# Engineering a minibinder against a ProQ/FinO domain protein

The surface covered by the binder was largely helical, with lysine and arginine side chains interspersed among nonpolar ones, and it extended onto neighbouring loops. It belonged to a ProQ/FinO domain-containing protein from Enterobacterales.

Target sequence: MTIQTLTLKRKNPPATNTPKRIQVKTLQETPQQPKKKNKADVHAKKKQHRIDRIAQHWTLFSEPEAKPLMIGIKEALIEDAKDRELDIPESHIKQGLRSYISRKAYLKALTLGGNRFDMNGQPSGEVTPEQQSIAEQKLIEWLKK

The starting design was a helical minibinder of 63 residues: RRLRLLRAARYAKTNEEAFDFVDRIMEESDDEEMEEYILDLEEMGLPRTARIAMLHYLIWKQV

Folding the sequences together gives this model.
């Protein structure tokens, strides 16, 4: 199964201040020279910081091995935080999850397939072959020149 | 903020830079913002970056 092109349609008209108009006017410049690792190090620290924030409340995210997450874990975490009155806003839950799933290790876990895991680290659902294919495509893109 | 991030897309020339860029824009974006970024990247003539963003979005939708 190949998902080479998925087309999205805008649901709303573009805002009057569409950024693409500015981008078109700005000449592209600066052939990207290999950059120092400074920016990558900062980004990696921010990514880990976002994960650490949710790991304070759900130890699944502190485990060294990345695990495929159950479908609907975002809502489950939000409800659990509400039920236990945890000092974490919904935005931090979402940001932490986005950072968690953006890691290469998570991508590799999805490509292996198998179980998905709930907020308590217990099996809950499986990675479907279609979901494995999406992860494989992203990993392939990562390995391209 | 959105304009600043999209301007940076032009500087992400290597595959690694494109992945880093996508991570940066998606990690703080809601679903609608992710969709808008993907469309904007396609319209800017950056189809590989848009594909990377689409694949990230599809994985996020599973969560």
């Amino acid at each position: 199964m190949t998902i080479q092109t998925l087309t999205l349609k805008r649901k709303n008209p573009p805002a009057t201040n569409t950024p693409k108009r500015i981008q078109v006017k700005t000449l592209q410049e600066t052939p990207q020279q290999p950059k120092k690792k400074n920016k990558a190090d900062v980004h990696a620290k921010k990514k880990q910081h976002r994960i650490d924030r949710i790991a304070q409340h759900w130890t699944l995210f502190s485990e060294p091995e990345a695990k495929p997450l159950m479908i609907g874990i975002k809502e489950a975490l939000i409800e659990d935080a509400k039920d236990r009155e945890l000092d974490i806003p919904e935005s931090h839950i979402k940001q932490g999850l986005r950072s968690y799933i953006s890691r290469k290790a998570y991508l590799k876990a999805l490509t292996l397939g198998g179980n998905r895991f709930d907020m308590n680290g217990q099996p809950s659902g499986e990675v479907t072959p279609e979901q494995q294919s999406i992860a494989e495509q992203k990993l392939i893109e990562w390995l391209k020149k | 903020r959105r304009l600043r991030l999209l301007r940076a897309a032009r500087y992400a020339k290597t595959n690694e830079e494109a992945f880093d860029f996508v991570d940066r824009i998606m990690e703080e974006s809601d679903d609608e913002e992710m969709e808008e970024y993907i469309l904007d990247l396609e319209e800017m003539g950056l189809p590989r970056t848009a594909r990377i963003a689409m694949l990230h979005y599809l994985i996020w939708k599973q969560v």

All structures and effects were computed, not measured, with each outcome drawn from a comparison of predicted interfaces. Every variant was built on the best design so far, called the template, and judged against it.

## D40G

Engineered into the starting design, D40G was predicted to preserve binding. Asp40, in binder helix 3, had formed a salt bridge with target Arg10, whereas glycine made no stable contact. The bridge apparently contributed little, and the template stayed unchanged.

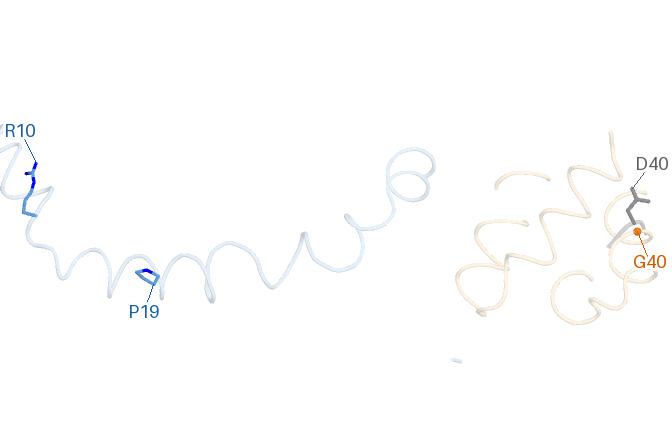
D40G near target Arg10 and Pro19, with the old side chain in gray, the new residue in orange and target residues in blue. Each close-up shows one of several predicted models, with close polar atoms joined by dashes; the description keeps to bonds found in a majority of the models.

## R51K

Adding R51K made no appreciable difference to predicted binding. Arg51, in binder helix 4, had hydrogen-bonded to target Gln137 and formed a salt bridge with target Glu141. Lysine lost the hydrogen bond and the binder shifted, but the bridge survived, suggesting that either positive side chain could serve. The template kept Arg51.

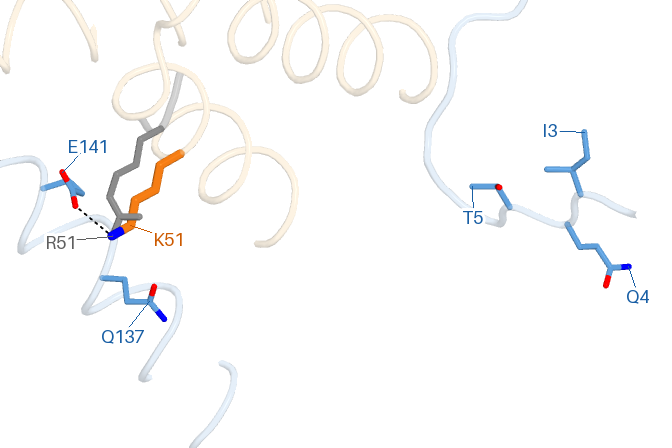
R51K with target Gln137 and Glu141.

## F19V

In terms of predicted binding, F19V was an improvement. Phe19, in binder helix 2, had rested against target Lys138, Glu141 and Trp142, while valine touched only Trp142. Binder Asp23 gained a salt bridge to target Lys138, and binder Asn15 traded two hydrogen bonds to the target backbone for a new one to Glu141. The smaller side chain may have let its polar neighbours settle more favorably. This variant became the template.

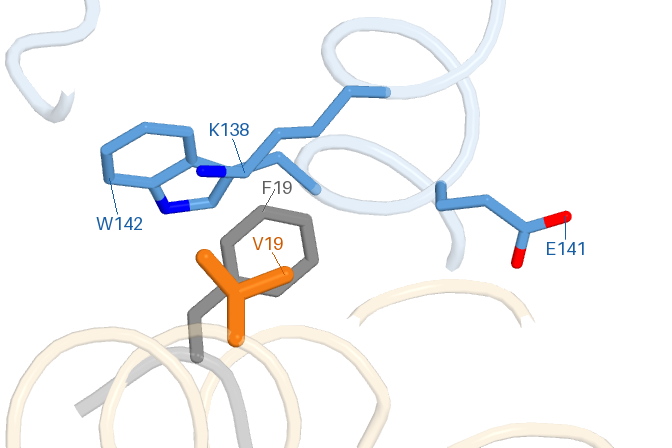
F19V with target Lys138, Glu141 and Trp142.

## D40P/L55Q

Introduced together, D40P/L55Q greatly loosened predicted binding and was discarded. Binder Pro40 lost the bridge to target Arg10, and Gln55, in binder helix 4, kept contact with target Gln137 and Lys138 but left Ile134. Proline can disrupt a helix, and glutamine is a poor partner for a nonpolar side chain, so either mutation could have been responsible.

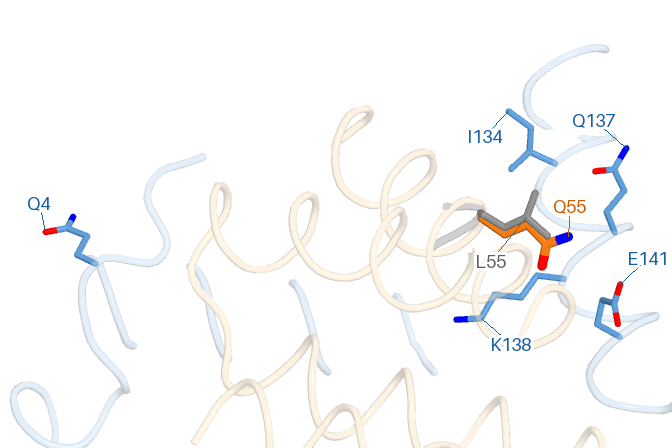
L55Q with target Ile134, Gln137 and Lys138.

## E16K

Adding E16K was expected to make binding weaker. Glu16, in binder helix 2, had lain against target Trp142. Lysine only grazed target Glu141, Trp142 and Lys144, and the binder moved. Losing that packing may have been the cost in this template, which kept its glutamate.

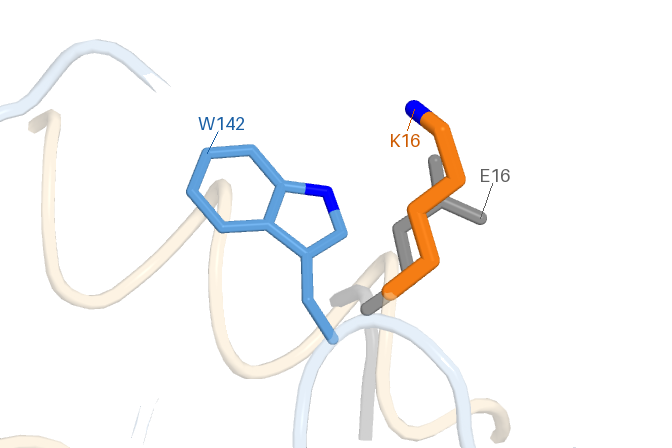
E16K with target Trp142.

## N15W

For modelled binding, N15W was a step backward. Asn15, in binder helix 2, had hydrogen-bonded to both the backbone and the side chain of target Glu141. Tryptophan instead lay across target Lys138, Glu141 and Trp142 in a shifted pose. The added bulk apparently did not repay the lost hydrogen bonds, and the asparagine was retained.

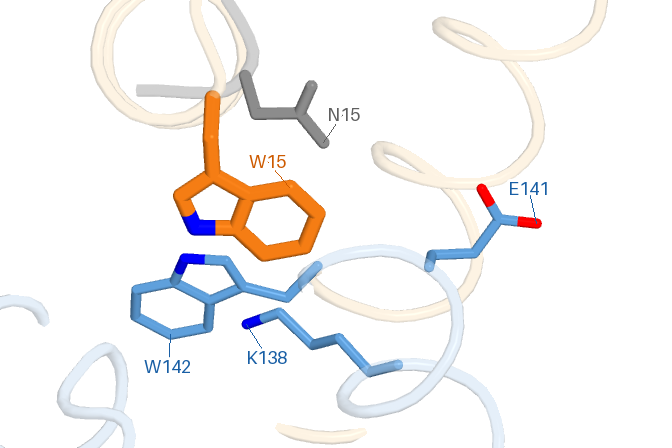
N15W with target Lys138, Glu141 and Trp142, the old binder superimposed on the new pose.

## R24E

Engineered into the template, R24E loosened predicted binding and was set aside. At this position in binder helix 2, both arginine and glutamate leaned on target His43, so the local contact did not explain the result. Farther away, binder helix 3 lost contacts with target Leu8 and Asn12.

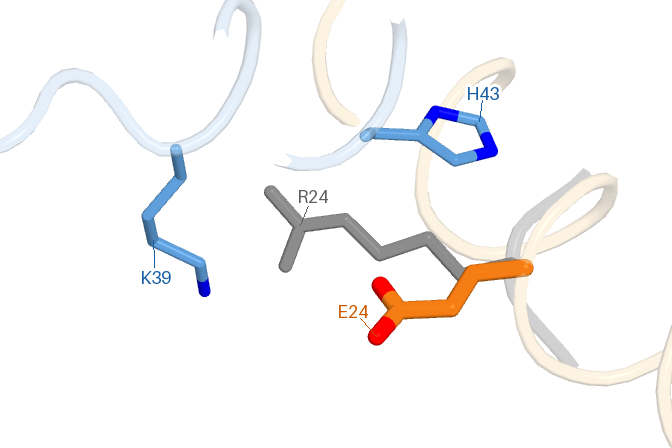
R24E with target Lys39 and His43.

## L39E/W60Y

Adding L39E/W60Y made computed binding much weaker. Binder Leu39, in helix 3, had touched target Leu8 and Arg10, but glutamate found no lasting partner. Binder Trp60, in helix 4, had spanned target Lys74, Lys94, Leu97, Arg98 and Ile101, while the smaller tyrosine reached only the last two. The binder also shifted. Both mutations removed packing, so their shares of the loss could not be separated, and neither was kept.

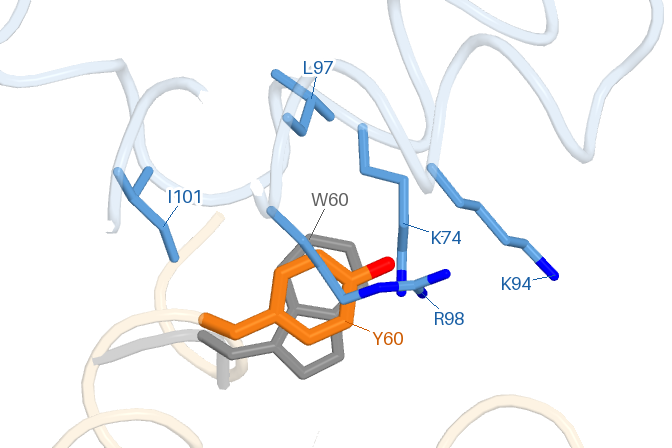
W60Y with target Lys74, Lys94, Leu97, Arg98 and Ile101.

## E32L

In terms of predicted binding, E32L fell behind the template. Glu32, in binder helix 3, had hydrogen-bonded to target Asn12, whereas leucine rested against target Lys11. Giving up a polar contact and a negative charge beside this basic stretch may have outweighed the new packing. The glutamate stayed.

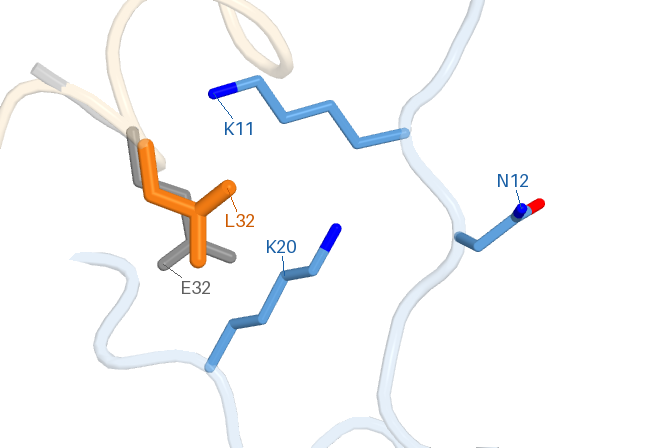
E32L with target Lys11, Asn12 and Lys20.

## R24K

Placed in the template, R24K was predicted to loosen binding sharply and was dropped. Lysine kept the positive charge and still touched target His43, yet binder Asp23 and Glu28 lost their respective salt bridges to target Lys138 and Arg50. Since glutamate had also fared poorly here, arginine's shape or hydrogen-bonding capacity may have supported the surrounding polar contacts in a way that charge alone could not.

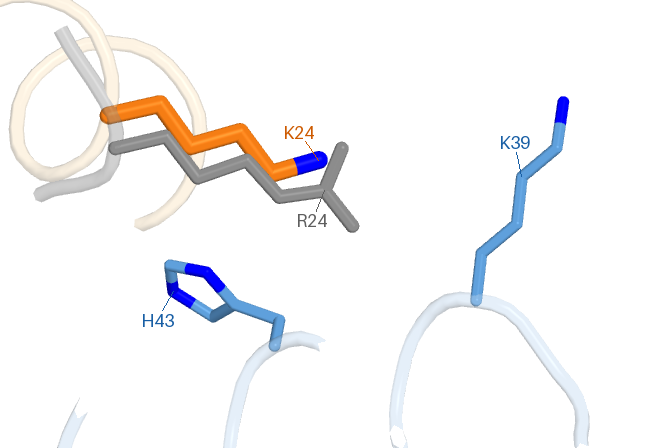
R24K with target Lys39 and His43.

## L55V

Adding L55V was expected to make binding far weaker. Valine touched the same target residues as leucine (Ile134, Gln137 and Lys138), but hydrogen bonds from binder Asn15 and Arg51 to that target helix were lost. Valine is shorter and less favorable in helices, so it may have seated binder helix 4 less well. Leucine was retained.

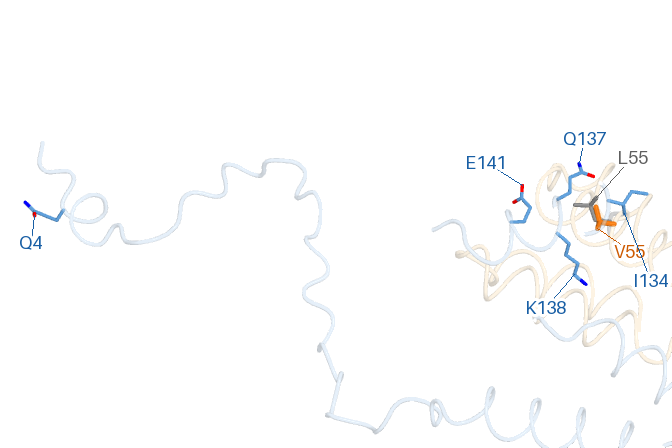
L55V with target Ile134, Gln137 and Lys138.

## R2K

For predicted binding, R2K was neither a gain nor a loss. Arg2, in the binder's opening loop, had sat near the like charge of target Arg10, while lysine made no persistent contact. Any repulsion relieved was probably minor, and the template was left as it was.

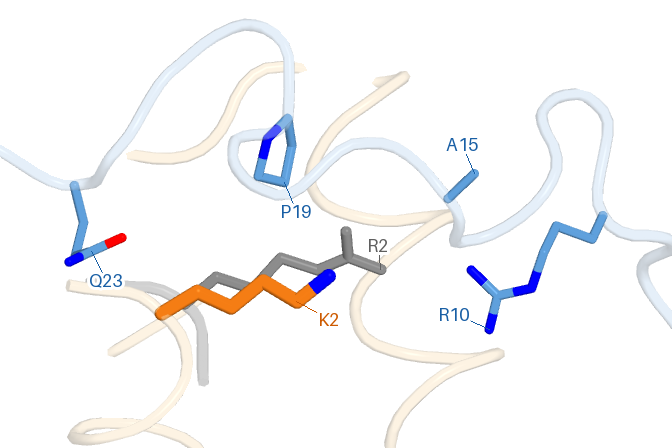
R2K with target Arg10, Ala15, Pro19 and Gln23.

## D20I/E27L

Engineered into the template, D20I/E27L tightened predicted binding. In binder helix 2, Asp20 had hydrogen-bonded to target His43, and isoleucine now nestled against target Ala40 and His43. Binder Leu27 gave up glutamate's salt bridge to target Arg50 and hydrogen bonds to target His43 and Ser102. It lay instead along target Arg50 and Gln95, keeping its backbone hydrogen bond to target Arg98. Between the two, binder Asp23 switched from target Lys138 to His43 and Lys47.

Even polar target residues offer carbon surfaces, and covering them may have repaid the lost polar bonds. Neither mutation was tested alone, and both were carried into the new template.

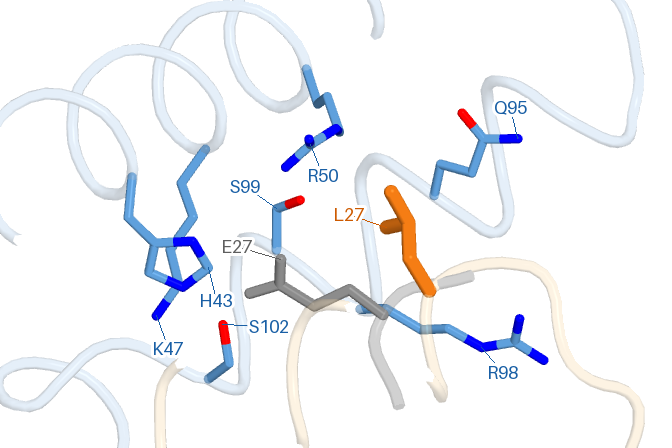
E27L with target His43, Arg50, Gln95, Arg98 and Ser102.

## E28D

Adding E28D left modelled binding about the same. Binder Glu28, in the loop after helix 2, had only brushed target Gln95 and Arg98, and aspartate formed a hydrogen bond to Gln95. Such a bond may gain little when it replaces bonds to water. The mutation was not adopted.

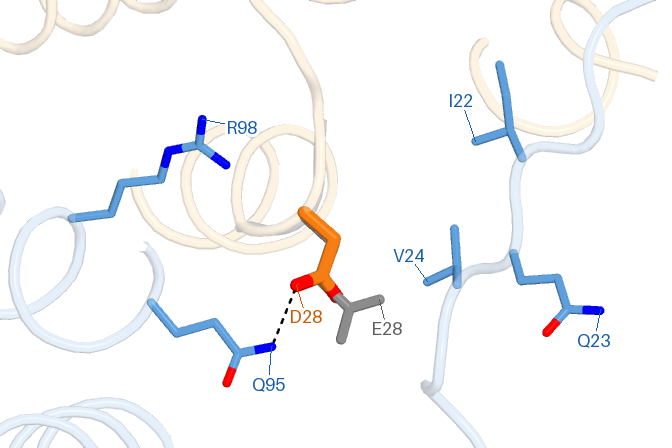
E28D with target Gln95 and Arg98.

## E16K on the F19V/D20I/E27L template

In terms of predicted binding, E16K was level with this template and was not carried forward. Binder Glu16 now only skimmed target Ala40 and Trp142, and lysine scarcely reached Trp142. The same mutation had been harmful earlier, perhaps because there had then been more packing to lose.

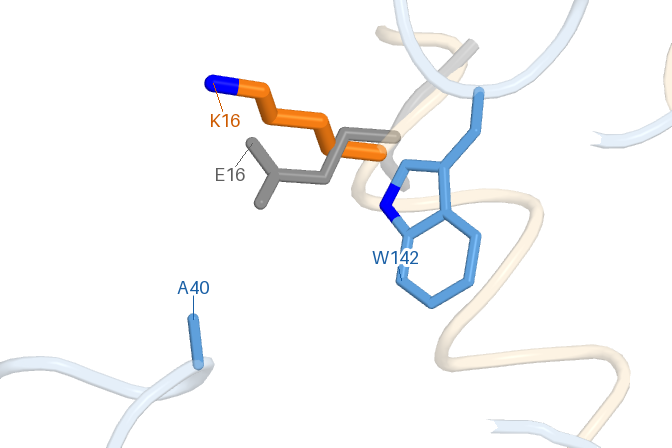
E16K with target Ala40 and Trp142.

## N15D/I20E

Introduced together, N15D/I20E loosened computed binding. Binder Asp15 lost asparagine's hydrogen bonds to target Glu141 and bonded instead to the backbone of target Lys144 and Lys145. Binder Glu20 still touched target Ala40 and His43. Repulsion from Glu141 or a charge in place of isoleucine's nonpolar surface could each have contributed, and the pair was discarded.

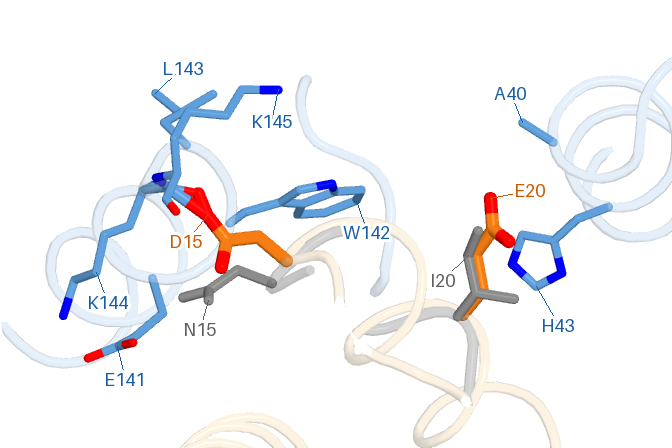
N15D/I20E with target Ala40, His43, Glu141, Lys144 and Lys145.

## The final design: F19V/D20I/E27L

The best design carried F19V/D20I/E27L, all in helix 2, and was predicted to bind far better than the starting design, through a confidently modelled interface.

Final sequence: RRLRLLRAARYAKTNEEAVIFVDRIMLESDDEEMEEYILDLEEMGLPRTARIAMLHYLIWKQV

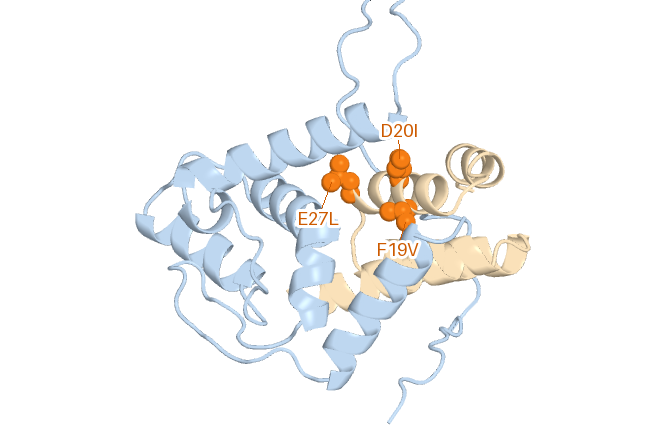
The final complex, with the target in pale blue, the binder in pale orange and the side chains changed from the start as orange spheres.

## What the target wanted from a binder

Along binder helix 4, the predictions favored designs with large nonpolar side chains. Leu55, Leu58 and Ile59 gathered around target Ile134, while binder Trp60 and the terminal Val63 covered target Leu97 and Ile101. Polar contacts framed this patch: a positive residue at binder position 51 paired with target Glu141, binder Gln62 bonded to target Arg116, and the backbone of Val63 met that of target Gly72 to Lys74.

Along binder helix 2, they favored a neutral amide at position 15 for target Glu141, a compact valine at 19 against target Trp142, and aliphatic residues at 20 and 27, taken together, against target His43 and Arg50. Binder Asp23 supplied a countercharge for target Lys47, and the binder backbone at 26, 27 and 29 held target Arg98.

The predictions argued against shortening binder Leu55 to valine, placing tryptophan at 15 or leucine at 32, and replacing Arg24, at least in the template where these were tested. Proline at 40, glutamine at 55, tyrosine at 60 and acidic residues at 15 and 39 were disfavored only within double mutants, as was glutamate at 20, so their individual costs remained uncertain.